The target is an XMAP215/Dis1/CLASP TOG domain-containing protein from Pancrustacea.

Target sequence, possibly a single domain: MEEDTEYKKLPIDERCVHKLWKARVSGYEDAAKLFRQIDEEKSPEWNKYLGLIKKFVVDSNAMAQEKGLEAALVYIENAGCAGKTVGDVMPGIV

Starting nanobody, numbered sequentially rather than by an antibody scheme: QVQLVESGGGLVQPGGSLRLSCVASGFTVSDAAMNWFRQAPGKEREFVAGVFVLLPRPYYADSVKGRFTVSRDDAKNTVYLQMNSLKPEDTGVYYCKRRAIGEPYALWGQGTQVTVSS

A model of the two together, with the target as the first chain:
């Protein structure tokens, strides 16, 4: 029996801050896929997540934190403004 | 100045294989994320596979996982995409992309056409 996955209908950014850790993992995985897919440096999606990725790396759940860290690293490698972003998230990563 | 040149595209039947090459000039391929994207007619460009600086392993889109392999040859400053078990859905122009951390713009190659058809 699959557990309840109604959170998968929520937007990625809402899943990334959800109260359920499995919802946050789902959000982080989809955020990472999105960040790899964006091929435009000025996409508004980059700004949408800029303020959230600091929270990705400090998730209180150990399994969610691993996925949050991965998503943050994908963001850093792909965003055109990554220099500013690195300064914002570096404390959480180390 | 930096440059990427793709090659190795062509016409193949379903089930066939192709190996794409992306030759880099003006930088070392291990210094940046090196990605493959593709664009089918009438569709937006989509991520296919990549190798990264911060992330330890290659990553593949779900649609190609298990069929495609991305690799680097540092001696030749080249990134490869080995494409096996090709399907008509794999048809499109394949682009190599360089993304360096801290640089505002990515570098794209001009693309190589892959056509999978009976």

All structures and effects on binding here are computed, not measured.

The predicted outcome of Y59L/I101Q/A106R for engagement of the target is essentially no change. In CDR3, R106 forms salt bridges with target D39 and E41, where alanine offered a backbone hydrogen bond to E41. Q101 trades packing on target E77 for a hydrogen bond to the backbone of I76. In CDR2, L59 only grazes target R36, against which tyrosine packed. Binder R57 and K97 gain salt bridges, while binder R45 loses its own. Gains and losses may cancel, and the starting design remains the incumbent.

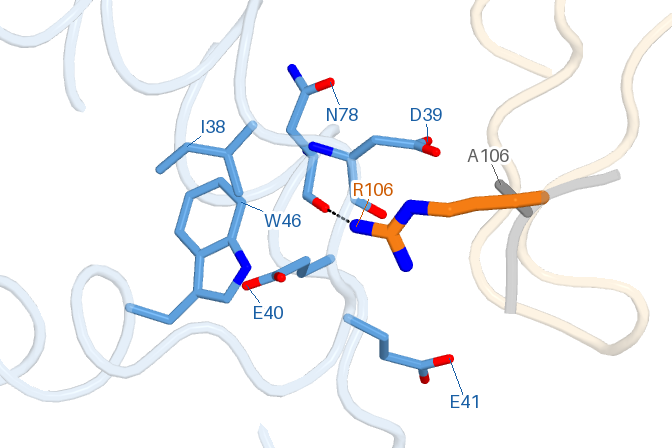
A106R near target D39 and E41, with the old side chain gray, the new one orange and target residues blue. Throughout, dashed lines are the polar contacts of just the one model drawn; the text counts only contacts that most of the models share.

Under the R99W mutant, interaction with the target is predicted to be strongly disfavoured. This CDR3 arginine pairs with target E41 and packs against N78. With tryptophan, the nanobody cannot be placed reliably, so there are no new contacts to interpret. A rigid, uncharged ring plausibly fits poorly where a flexible cation lay beside an acid.

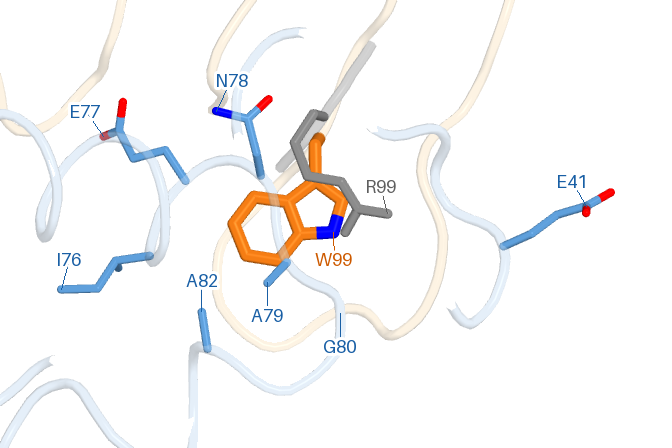
R99W with target E41, E77 and N78.

Y59Q renders the binder more potent in the prediction. Tyrosine packed against target R36. Glutamine keeps that packing and adds hydrogen bonds to both R36 and E70. An amide can accept a hydrogen bond from arginine and donate one to glutamate, which probably suits this spot between opposite charges. This mutant becomes the incumbent.

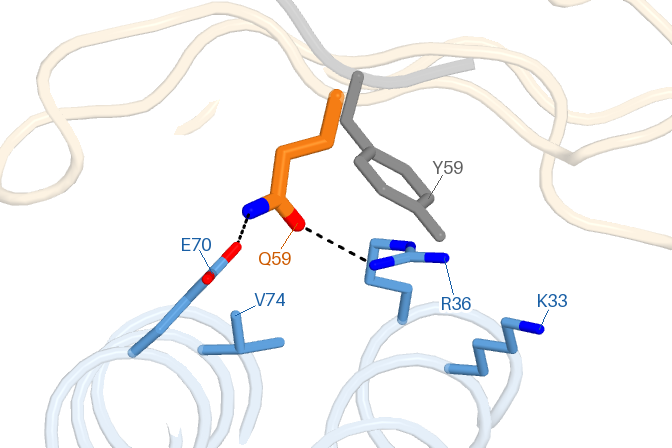
Y59Q with target R36 and E70.

Once F52Y is made, the modelled interaction is strengthened. The CDR2 phenylalanine rested on target E77. Tyrosine does too, but also packs on V74 and hydrogen-bonds to N78. Binder R99 meanwhile gains contacts with target A79 and the N78 backbone. The likely lesson is that a hydroxyl can add a polar partner without sacrificing the ring's packing. Y52 joins Q59 in the incumbent.

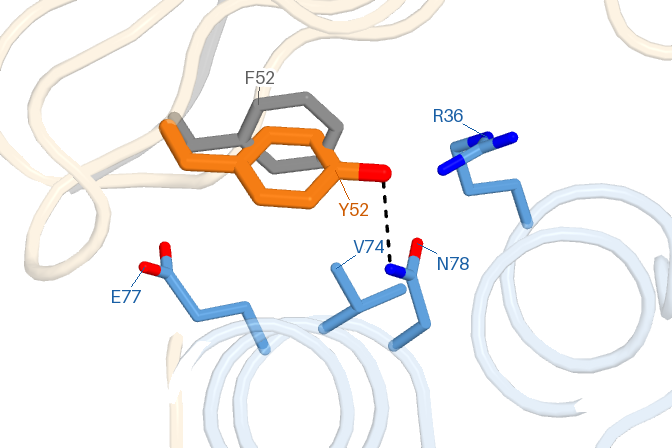
F52Y with target V74, E77 and N78.

Set against the incumbent, Y105N is predicted to bind about equally. The CDR3 tyrosine lay against target E41, which the shorter asparagine hardly reaches. That packing apparently contributes little, and the incumbent stands.

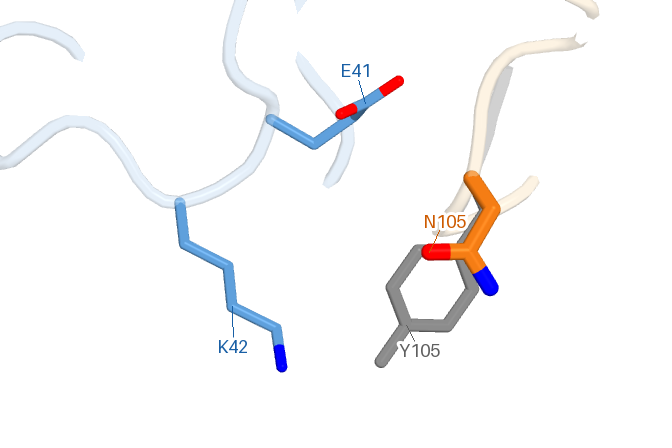
Y105N with target E41 and K42.

For I101V, the computed outcome is no real change in engagement. The smaller CDR3 side chain packs on target I76 instead of E77. Binder G102 gains a backbone hydrogen bond with target G80, while binder R99 gives up some packing and hydrogen-bonds to the A79 backbone. The loop seems able to rearrange its contacts at no net benefit, so isoleucine stays.

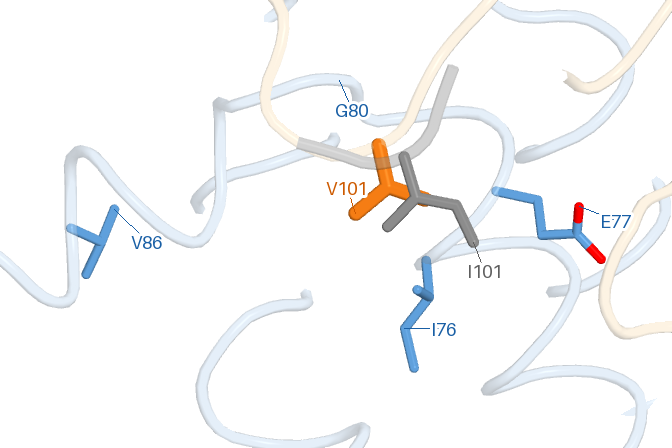
I101V with target I76, E77 and G80.

With E103S, interaction with the target is expected to be largely unaffected. Glutamate and serine both sit at the fringe near target G80, so removing this CDR3 charge probably matters little. Binder R99 and Y105 lose packing on target E77 and E41, respectively, without evident cost. The mutation is not kept.

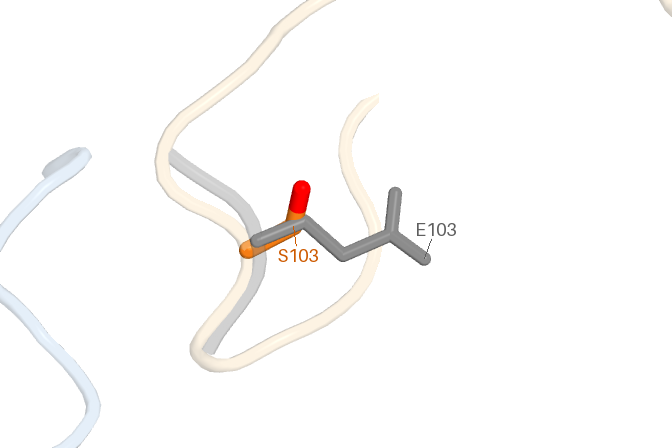
E103S, with no target residue near enough to be drawn.

Y52R/Q59Y/P104G leaves the binder far less potent by prediction. No dependable model of the complex emerges. The mutant removes both Y52, which held target V74, E77 and N78, and Q59, which bridged R36 and E70. Proline 104 had little contact, though glycine could loosen CDR3. This mutant alone cannot apportion the blame, and it is discarded.

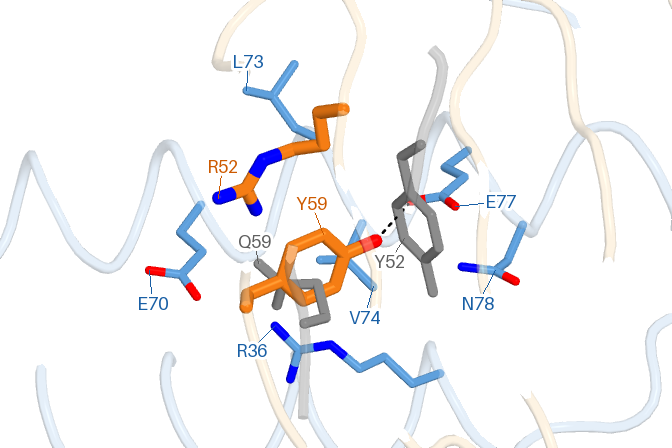
Y52R and Q59Y with target R36, E70, E77 and N78.

Once Y52F/Q59Y/Y105E is made, the predicted interaction is severely undermined. Again the binder's placement is uncertain. Two of the mutations undo the earlier gains, so the sequence is simply the starting design with Y105E. Since the start does yield a modelled interface, repulsion between the new glutamate and target E41 is a reasonable suspect, on top of the lost hydrogen bonds. The incumbent is retained.

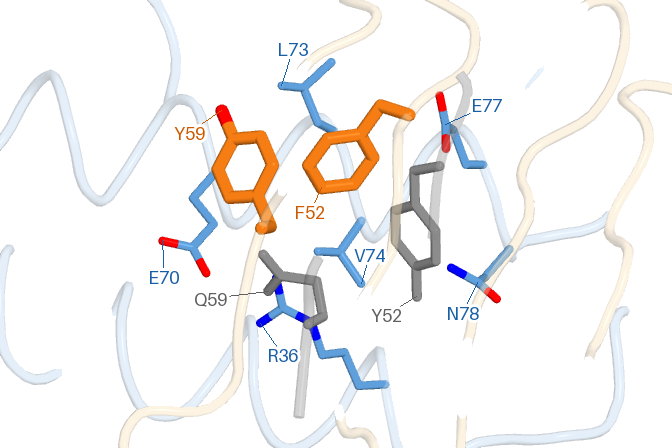
Y52F and Q59Y with target R36, E70, V74 and N78.

Compared with the incumbent, V53H/R57K/Y105N is predicted to bind better. In CDR2, H53 keeps valine's backbone hydrogen bond to target E77, and K57, like arginine, merely brushes target E70. N105 gives up packing on target E41, and binder R99 loses contacts with target E77, A79 and the N78 backbone. These contacts do not explain the gain. Y105N was neutral alone, which points toward the CDR2 mutations or the combination, but neither CDR2 change is isolated. All three enter the incumbent.

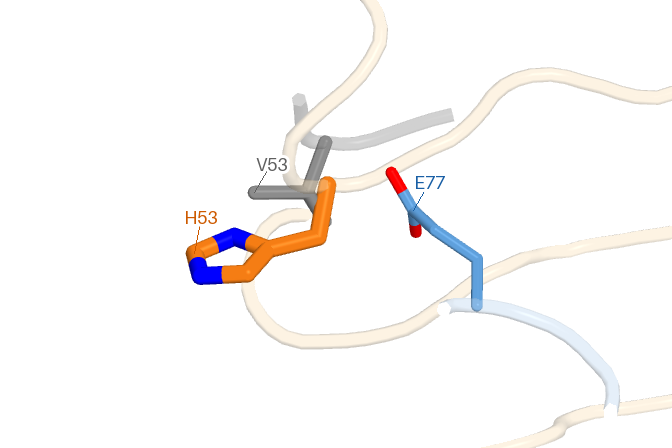
V53H with target E77.

The predicted outcome of Y52R is a large loss of engagement. Tyrosine's packing on target V74 and E77 and its hydrogen bond to N78 give way to a complex that cannot be modelled with confidence. Arginine might look attractive beside E77, but the site appears to need a ring more than an opposite charge. This mutation may also have sufficed to sink Y52R/Q59Y/P104G. Tyrosine stays.

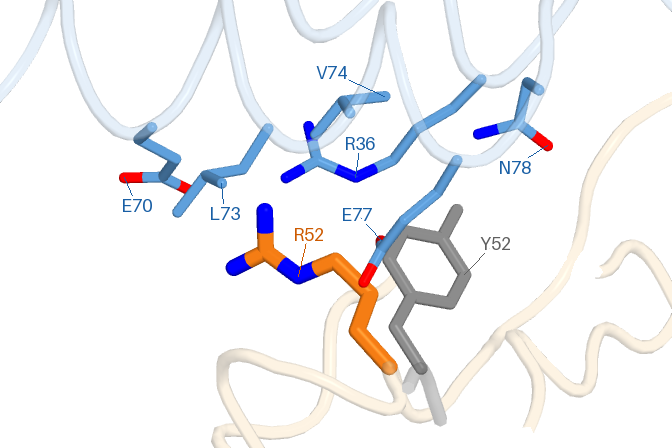
Y52R with target V74, E77 and N78.

Under Q59K, the modelled interaction is heavily disfavoured. No trustworthy binding geometry is found. Glutamine hydrogen-bonded to both target R36 and E70. Lysine could pair with E70, but it cannot accept a hydrogen bond from R36 and would probably repel it. Glutamine stays.

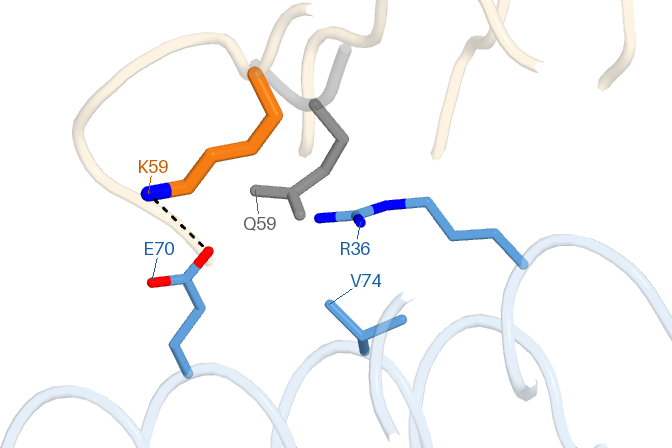
Q59K with target R36 and E70.

K57R/P104V/N105R makes the binder much less potent in the computation. All three positions are peripheral before and after, with 57 near target E66 or E70, and 104 and 105 near E41. The visible damage lies elsewhere, as binder Y52 loses its packing on target V74 and its hydrogen bond to N78. Changes at the edge may therefore disturb the centre, though which mutation does so is unresolved. None is kept.

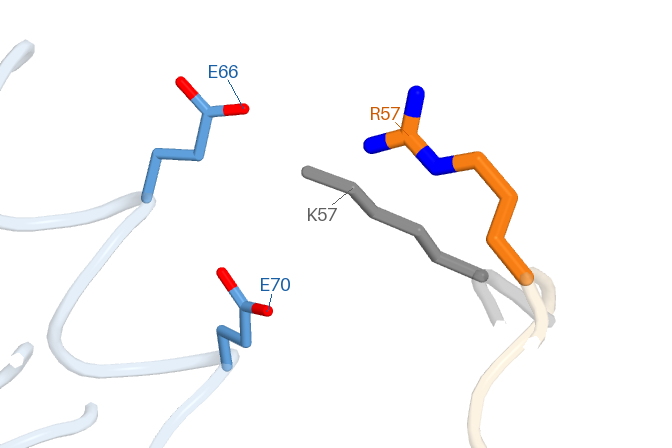
K57R with target E66 and E70.

Once L54V/K97R/N105I is made, the predicted interaction is weakened. In CDR2, valine keeps leucine's contacts with target E77 but no longer reaches L73, and binder Y52 slips off target V74. In CDR3, R97 makes hydrogen bonds to target N78 and the I38 backbone that lysine lacked, while I105 remains marginal. The lost hydrophobic packing may outweigh the new polar contacts. The incumbent holds.

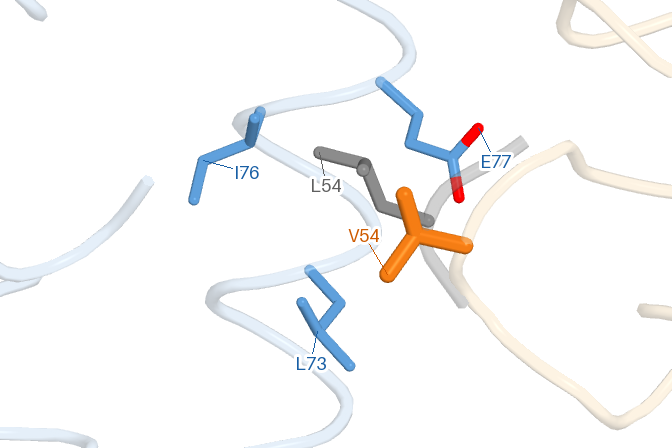
L54V with target L73, I76 and E77.

Relative to the incumbent, H53Q/Q59A/R99N is expected to bind worse. Q53 retains the backbone hydrogen bond to target E77. A59 still touches target R36 but cannot hydrogen-bond to it or to E70. N99 keeps packing on target N78 and gains a hydrogen bond to E41, but loses G80. Binder Y52 also lets go of target V74 and N78. The losses at 52 and 59 are plausible causes, although no mutation is isolated, and the mutant is dropped.

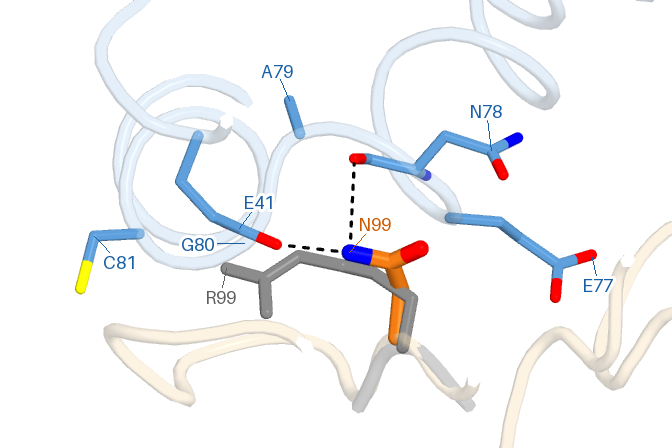
R99N with target E41, N78 and G80.

For L55H/R99K/P104H, the computed outcome is a loss of engagement. In CDR2, H55 keeps leucine's contacts with target L73 and E77 and adds a hydrogen bond to E70. K99 trades packing on target G80 for E41 and hydrogen-bonds to the A79 backbone. H104 reaches the target G80 backbone, which proline scarcely approached, and binder K97 pairs with target E41. The contacts do not account for the decline, although burying polar groups has a cost that new hydrogen bonds may not repay. The incumbent is unchanged.

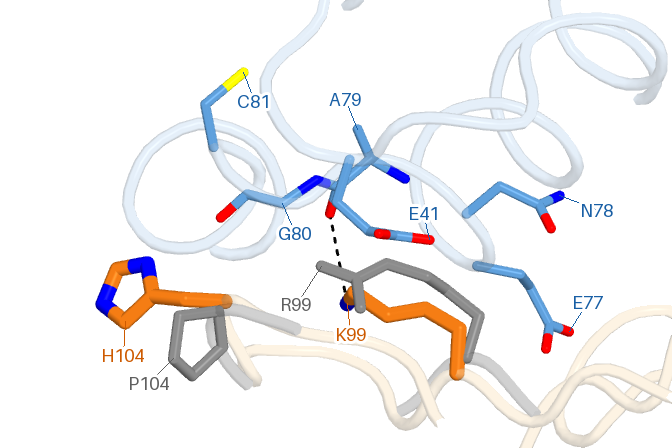
R99K and P104H with target E41, N78, A79 and G80.

The best design overall carries F52Y/V53H/R57K/Y59Q/Y105N. It is predicted to bind far better than the start, with a confidently modelled interface.

Final sequence: QVQLVESGGGLVQPGGSLRLSCVASGFTVSDAAMNWFRQAPGKEREFVAGVYHLLPKPQYADSVKGRFTVSRDDAKNTVYLQMNSLKPEDTGVYYCKRRAIGEPNALWGQGTQVTVSS

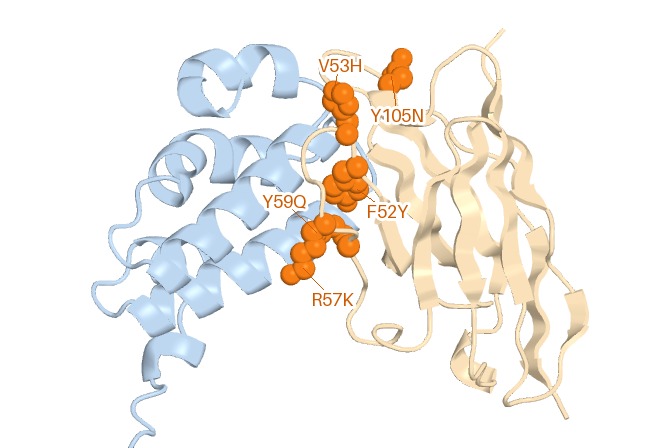
The whole final complex, with the target pale blue, the binder pale orange and side chains that differ from the start as orange spheres.

The predictions favour a binder whose CDR2 grips the target helix bearing E70, L73, V74, E77 and N78. Binder position 52 does best with tyrosine, which combines ring packing with a hydrogen bond to target N78. Position 59 favours a neutral amide bridging target R36 and E70. The backbone of binder residues 53 to 55 hydrogen-bonds to target E77, and leucines at 54 and 55 cover target L73, though their replacements were tested only in combination.

In CDR3, the models favour keeping R99 against target N78 and G80, and accept either isoleucine or valine at 101. The framework supplies contacts that were never mutated: R45 and F47 hold target Q37, R45 and W108 meet D39, and D62 pairs with K33. Binder positions 103 and 105 tolerate a small, neutral polar residue.

The predictions argue against positive charge at binder 52 or 59, tryptophan at 99, and probably an acid at 105. Extra polar contacts around CDR3 are no guarantee of better predicted binding, so any mutation there is best checked for whether it leaves Y52 and Q59 seated on the target.